The target is a DUF1795 domain-containing protein from unclassified Leptolyngbyaceae: MAATSRVPLLTLEDLPPGFIRNSDETMQSSSSGAIANCEAARAQGYAFVLQHDGDAIEQVCVTSSPLSSIFGENETTSPVGEAFLDAMLSSPDALSQLLGQEKPADLEFLELTDIGDSAVGFRGTVEAIGKADIALFREGATLNTIFIIHPNRPVPLTSLQEVASQLSERL

The starting nanobody, numbered sequentially rather than by an antibody scheme: QVQLQESGGGLVQPGGSLRLSCAASGFIYSILIMRWYRQAPGEEREFVAFIVGNMPPTNYADSVKGRFTISRDNGKNTLYLQMNSLKPEDTAVYFCVALDLLLSDSWGQGTQVTVSS

Folding the sequences together gives this model.
Amino acid sequence: MAATSRVPLLTLEDLPPGFIRNSDETMQSSSSGAIANCEAARAQGYAFVLQHDGDAIEQVCVTSSPLSSIFGENETTSPVGEAFLDAMLSSPDALSQLLGQEKPADLEFLELTDIGDSAVGFRGTVEAIGKADIALFREGATLNTIFIIHPNRPVPLTSLQEVASQLSERL
Amino acid sequence: QVQLQESGGGLVQPGGSLRLSCAASGFIYSILIMRWYRQAPGEEREFVAFIVGNMPPTNYADSVKGRFTISRDNGKNTLYLQMNSLKPEDTAVYFCVALDLLLSDSWGQGTQVTVSS
Repeated sequence: MAATSRVPLLTLEDLPPGFIRNSDETMQSSSSGAIANCEAARAQGYAFVLQHDGDAIEQVCVTSSPLSSIFGENETTSPVGEAFLDAMLSSPDALSQLLGQEKPADLEFLELTDIGDSAVGFRGTVEAIGKADIALFREGATLNTIFIIHPNRPVPLTSLQEVASQLSERL
Repeated sequence: QVQLQESGGGLVQPGGSLRLSCAASGFIYSILIMRWYRQAPGEEREFVAFIVGNMPPTNYADSVKGRFTISRDNGKNTLYLQMNSLKPEDTAVYFCVALDLLLSDSWGQGTQVTVSS
């Protein structure tokens, strides 16, 4: 694959109106303590925040990682690593068992349609982050995660399915 | 915010055994994948083993297959590496690495393993 297309995986035009990029400068000027760090997403340029009256009301963090970065470059990124990820992402039950000790008490699985090679979506309150809609999916030789953090709403303004679809098309 | 602390390294004779531990603490996201890496002096970091949760499929670098066993404690964020039949070429600093749901890696400080007569 051509590694340097440089078409962004996600832009502000893909999000509801009012989002801005979540940079180090944005983090420092926010009056809300509810902004998740999302360090990896910020480093890749895919962390965004929606503010109202100086408070962060919704945040989107996207990270895409090559399997070679996760499993090493030589031999474990091939079908073995993909098979392990696909098994982990194969069902809500498999992911729920993996999350065991850190599983949100309000965990709700979300259906994702036509996302990547394997995908799981869920909603729950994650310690230190708050209420979030989360997708975890493999697309080829990448593992991808989307966090939509919406601490004061039961459903986010940003659609997890739509963001995941954009990423999957552009990966 | 995940903090990782390795322990169990030391000096051992060829053919001996050591058991490394890696305790995770701090911010508690669900850790998806834990790995061991090692780095010999003057060398790049080398993958050793990974485990996904406590599920049976694990994988090892060819150089350690059959001699090393990775495991993870049920209900605790503790990773182990049992090292048997140690050779001088296993001498390295061993690192524990955790990948969380945000796909962020946290690295431990490392523990020295020296295999020498």

All structures and outcomes here are computed predictions, and none has been tested experimentally.

The first variant is R35Y. In the binder's CDR1, R35 lies against target I70 and hydrogen-bonds to its backbone. The predicted effect is strongly negative. No reliable pose emerges, perhaps because a rigid tyrosine cannot reach the backbone as the long, flexible arginine does.

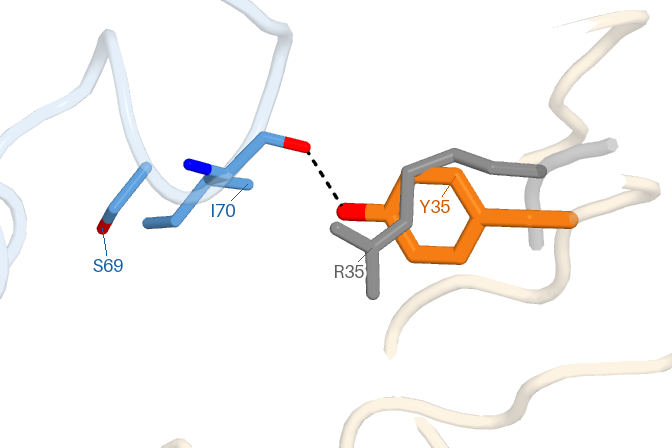
R35Y near target S69 and I70, with the old side chain in gray, the new one in orange and target residues in blue. The close-ups each come from a single predicted structure, whose polar contacts are dashed; the text follows the consensus of the predictions, so the two can differ.

I28V shortens a CDR1 residue that only grazes target E102 and E127. The predicted effect is neutral. Valine still brushes E102, and binder V52 picks up target F84. So marginal a contact probably has little to lose.

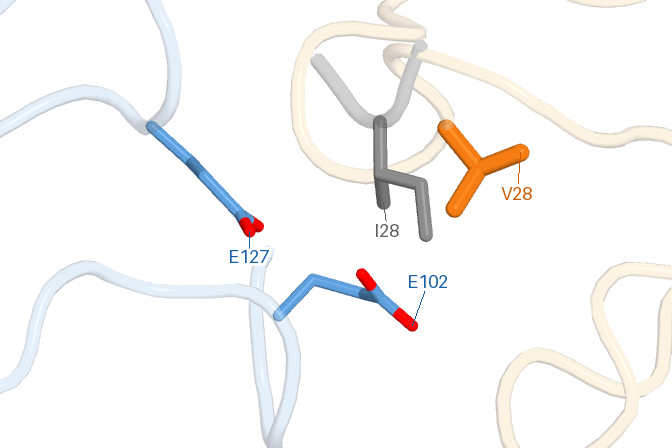
I28V beside target E102 and E127.

L32M changes a CDR1 leucine resting on target M88, L98 and L136. The prediction is essentially unchanged. Methionine keeps L98 and L136 but loses M88, suggesting that this hydrophobic patch accepts either side chain.

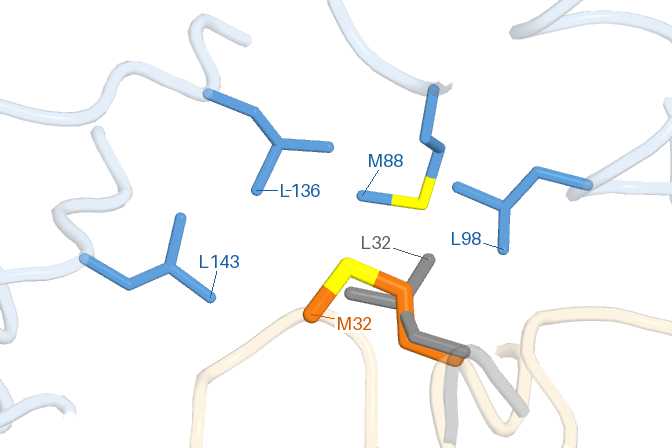
L32M among target M88, L98, L136 and L143.

I31V alters a CDR1 residue with no consistent target contact. Its predicted effect is neutral. Valine makes no steady contact either, but the pose shifts, and binder R35 bonds to the backbone of target S69 instead of I70. Contacts gained and lost elsewhere may cancel out.

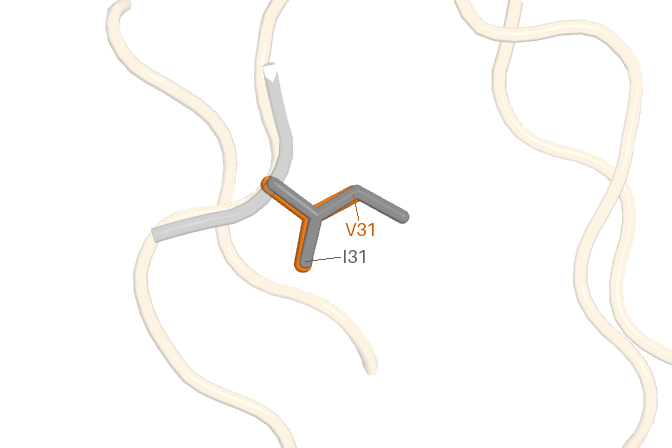
I31V, with no target residue close enough to draw.

In CDR3, L102M replaces a leucine that sits against target F147. Here the predicted effect is positive, and the variant becomes the working design. Methionine keeps F147, adds target C38 and I129, and forms a backbone hydrogen bond to target T63, while binder F50 gains target T77. The longer, unbranched chain probably reaches further into the site while letting the loop settle against the target's strands.

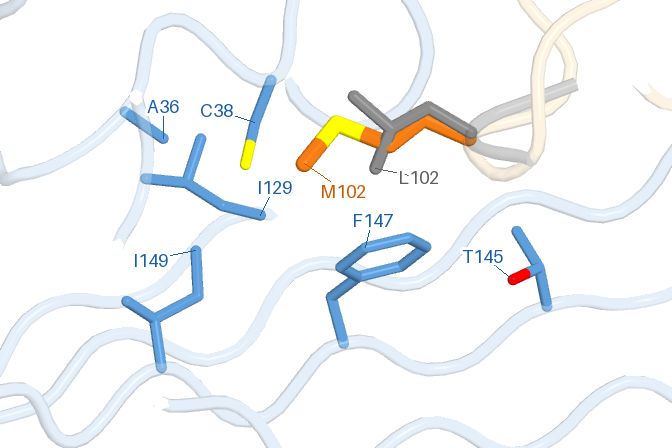
L102M with target C38, I129, T145 and F147.

Next door, L101H changes a leucine that touches target F147 and hydrogen-bonds through its backbone to target T145. The prediction turns sharply negative. Histidine retains F147, but the hydrogen bond disappears, as does binder Y29's contact with target V126. A polar ring probably fits these hydrophobic surroundings poorly and displaces the backbone.

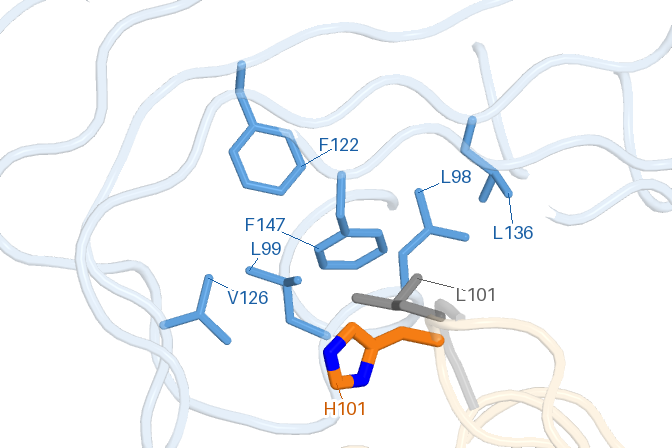
L101H among target L98, L99, F122, V126, L136 and F147.

N59F puts an aromatic ring in CDR2, where asparagine touches target V80. The predicted effect is negligible. Phenylalanine contacts both V80 and T77 of the target, so extra contact here does not appear to help in itself.

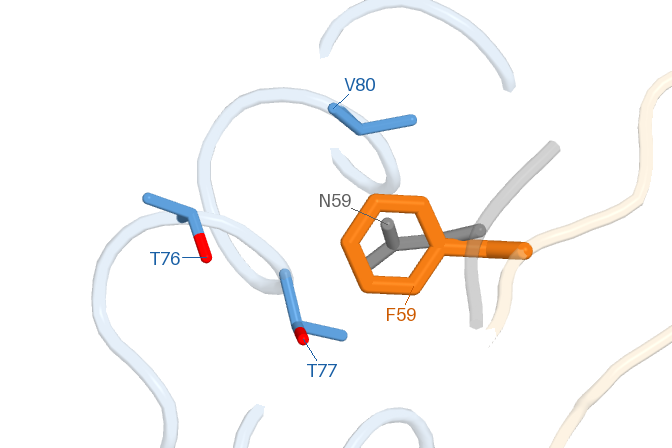
N59F near target T76, T77 and V80.

The next variant is Y29R+R35F+L101F+L103D. Binder Y29 lies on target E102 and V126, R35 bonds to the target's I70 backbone, and L101 engages target T145 and F147. L103, in CDR3, nestles against target T63, L143, N144 and T145. Together the mutations have a strongly negative predicted effect. The pose becomes too uncertain to describe. No single mutation can be blamed, although R35F resembles the damaging R35Y and L103D puts a charge on a largely uncharged surface.

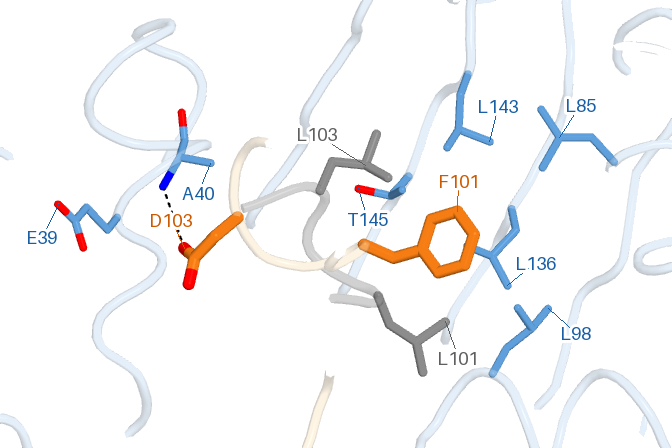
L101F+L103D near target E39, A40, L98, L136, L143 and T145.

L103R, on its own, replaces that same leucine against target T63, L143, N144 and T145. The predicted effect is again strongly negative. Arginine abandons those contacts for a salt bridge with target E39. Binder L101 loses its hydrogen bond to target T145, and L32 loses target L136. The charge seems to draw CDR3 off its seat, a cost that the salt bridge and a new backbone bond between binder M102 and target A40 do not repay.

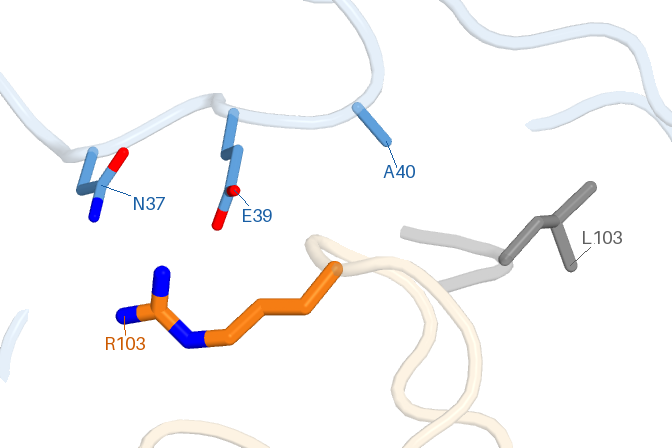
L103R near target N37, E39 and A40, with the old binder overlaid on the new pose.

N59H returns to the CDR2 asparagine beside target V80. The result is a neutral predicted effect. Histidine only skims target E75, T76 and V80. With asparagine, phenylalanine and histidine all faring alike, this position looks permissive.

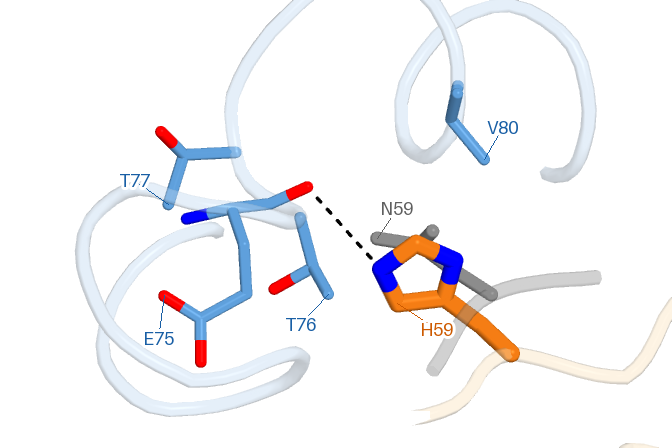
N59H near target E75, T76, T77 and V80.

L101W enlarges the CDR3 leucine that touches target F147 and bonds to T145. Its predicted effect is negative, though less so than that of L101H. Tryptophan reaches target L99, F122 and V126 and hydrogen-bonds to target E102, but gives up both original interactions, and binder M102 loses target C38. Both rings cost the T145 bond, which suggests that leucine's shape helps keep the backbone in place.

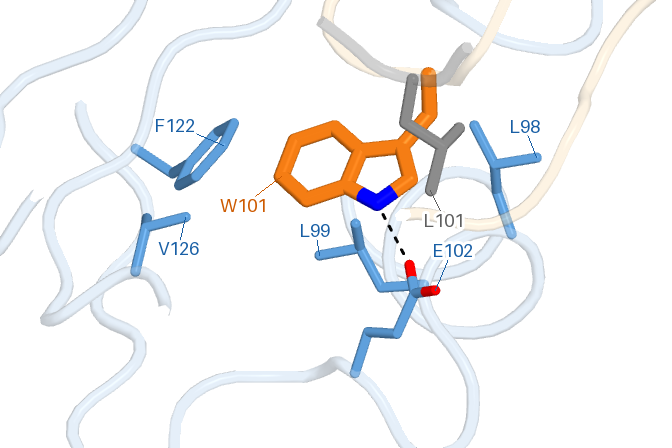
L101W with target L98, L99, E102, F122 and V126, the old binder overlaid on the new pose.

Y29I removes the CDR1 ring lying on target E102 and V126. The predicted effect is neither positive nor negative. Isoleucine contacts target I129 instead, and binder S30 gains a hydrogen bond to target E102. An aromatic side chain appears unnecessary here.

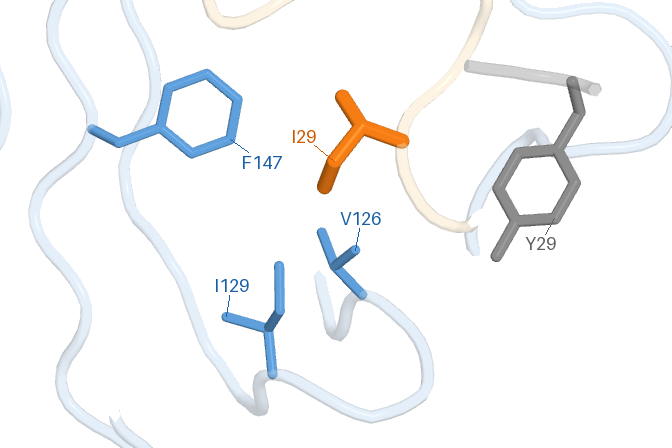
Y29I near target V126, I129 and F147, with the old binder overlaid on the new pose.

I33L+T58I+L99F+M102Y spans all three CDRs. Binder I33 touches target F71, T58 grazes F84, and L99 rests on I70, while M102 contacts target C38, I129 and F147 and bonds to T63. For this combination the predicted effect is strongly negative. L33 barely reaches target I70 and F71, I58 has no steady partner, and F99 touches I70 and L143. Y102 meets target N37 and F147 but lacks the T63 bond. That loss and the looser hold on F71 are plausible causes, but the mutations cannot be separated.

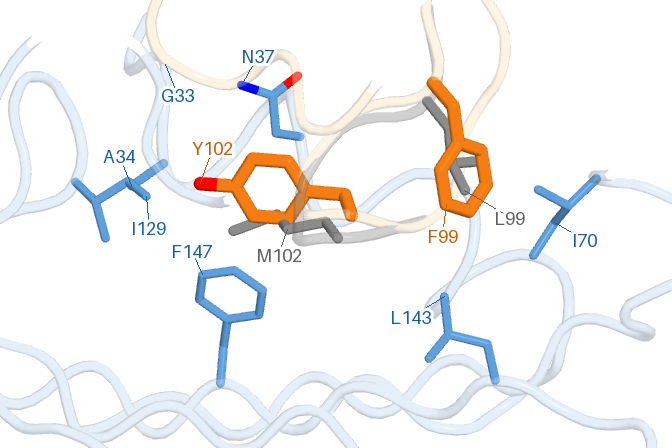
M102Y+L99F near target N37, I70, I129, L143 and F147.

F27Y adds a hydroxyl to a CDR1 ring that lies on target E127 and A128. The predicted effect is positive, and this variant is the new working design. Tyrosine sits against target E102 instead and hydrogen-bonds to it. Binder S30 now touches target L99 and bonds to its backbone, and F50 gains target G81. The hydroxyl gives the glutamate a donor that phenylalanine lacks, which may help position CDR1.

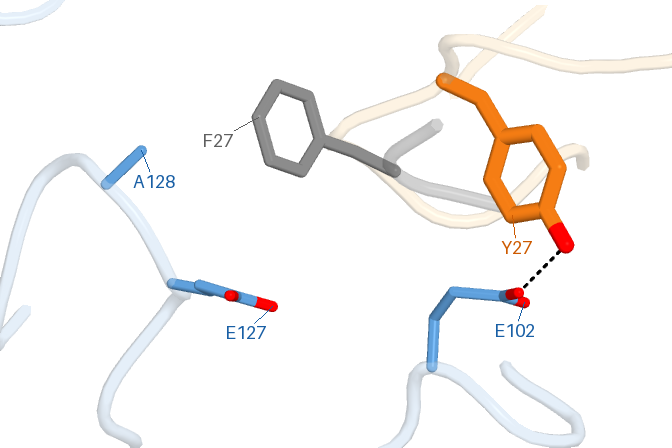
F27Y with target E102, E127 and A128.

I28V+L32S+F50Y+P57S changes CDR1 and CDR2. Binder I28 skims target V126 and E127, and L32 rests on L98 and L136. F50 covers target F71, V80, G81 and F84, and P57 also touches F84. A large negative effect is predicted. Neither serine holds a contact, Y50 keeps only F71, and V28 just brushes target E102. Since I28V alone was neutral earlier, the likelier cause is lost hydrophobic packing across the other three positions.

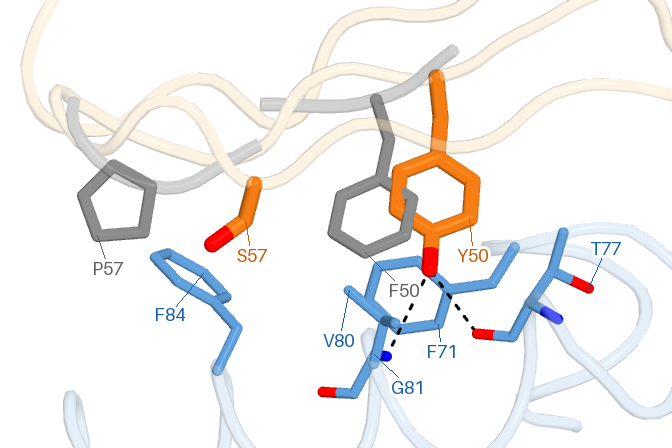
F50Y+P57S near target F71, T77, V80, G81 and F84.

M102I replaces the CDR3 methionine, which now contacts target C38 and F147 and bonds through its backbone to T63. The predicted effect is strongly negative. Isoleucine keeps all these interactions, so its own contacts do not explain the result. Elsewhere, binder Y29 loses target V126, and binder S30 and L101 lose their hydrogen bond and contact, respectively, with target L99. Branching next to the backbone may nudge the loops out of place.

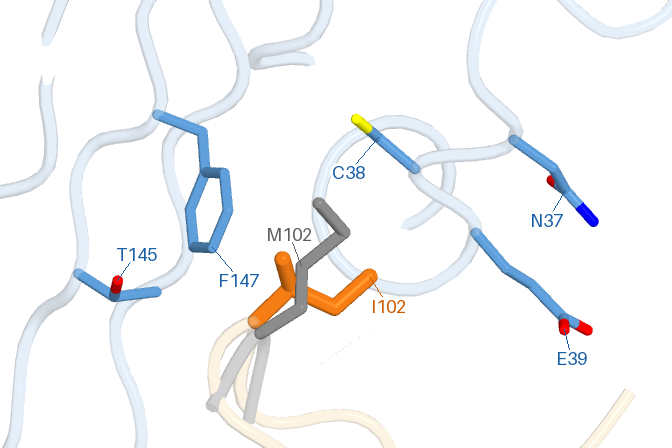
M102I near target N37, C38, E39, T145 and F147.

In I28Y+Y29L+V52F+P57V, the first pair lies in CDR1, where I28 grazes target V126 and E127, and Y29 touches V126, I129 and F147. In CDR2, V52 and P57 both contact target F84. The predicted effect is positive, so all four carry into the working design. Y28 lies on target E127 and A128, L29 keeps F147, F52 spans F71 and F84, and V57 stays on F84. Binder N54 gains a hydrogen bond to the target's L98 backbone, while F50 loses G81 and F84. The two new rings may fill space their predecessors left open, but no mutation can be credited alone.

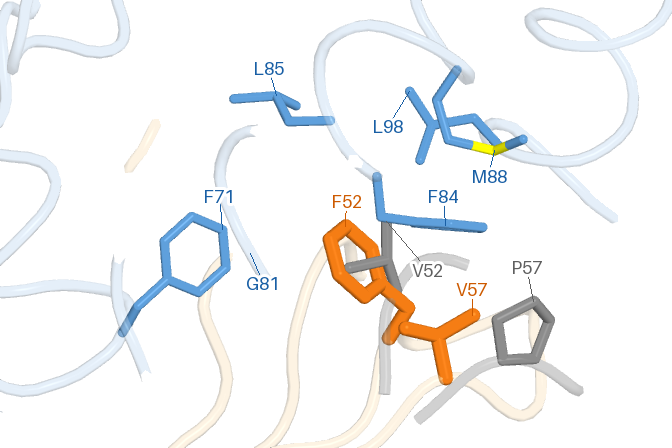
V52F+P57V among target F71, G81, F84, L85, M88 and L98.

S104T adds a methyl group to a CDR3 serine that barely reaches target A40. The predicted effect is neutral, and serine stays. Threonine only brushes target E39 and A40, probably too lightly to matter.

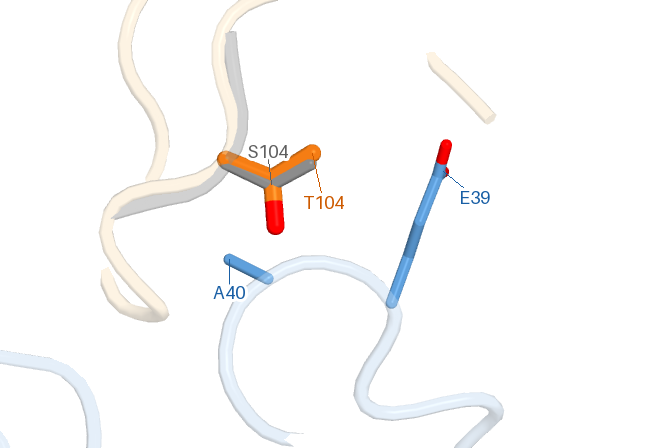
S104T beside target E39 and A40.

The best design overall carries F27Y+I28Y+Y29L+V52F+P57V+L102M. Its predicted effect relative to the start is strongly positive, and its interface is modelled with confidence: QVQLQESGGGLVQPGGSLRLSCAASGYYLSILIMRWYRQAPGEEREFVAFIFGNMPVTNYADSVKGRFTISRDNGKNTLYLQMNSLKPEDTAVYFCVALDLMLSDSWGQGTQVTVSS

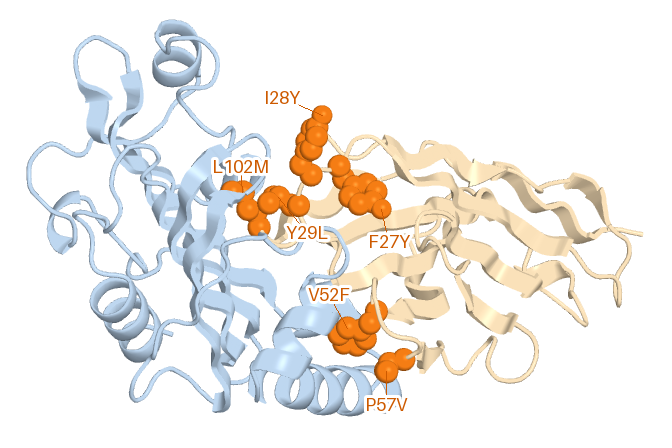
The final complex, with the target in pale blue, the binder in pale orange and side chains that differ from the start as orange spheres.

Against this target, the predictions favor hydrophobic packing supported by hydrogen bonds that often involve backbone atoms. In CDR3, they favor leucine at 101, flexible methionine at 102 and leucine at 103, covering target C38, L143 and F147, with backbone bonds to T145 and T63. On the target's helices, binder I33, F47, F50 and F52 gather around F71, F52 and V57 cover F84, and leucine or methionine at 32 meets L98 and L136. The preferred polar partners are arginine at 35, for the target backbone at S69 or I70, and tyrosine at 27, beside target E102. Binder positions 31, 59 and 104 tolerate the changes tried, and 29 does not need a ring.

The predictions argue against aromatics at binder positions 35 and 101, isoleucine at 102, a charge at 103 and, less certainly, small polar residues at 32 and 57. New contacts, even a salt bridge, are not predicted to pay off when they cost CDR3 its backbone hydrogen bond to target T145.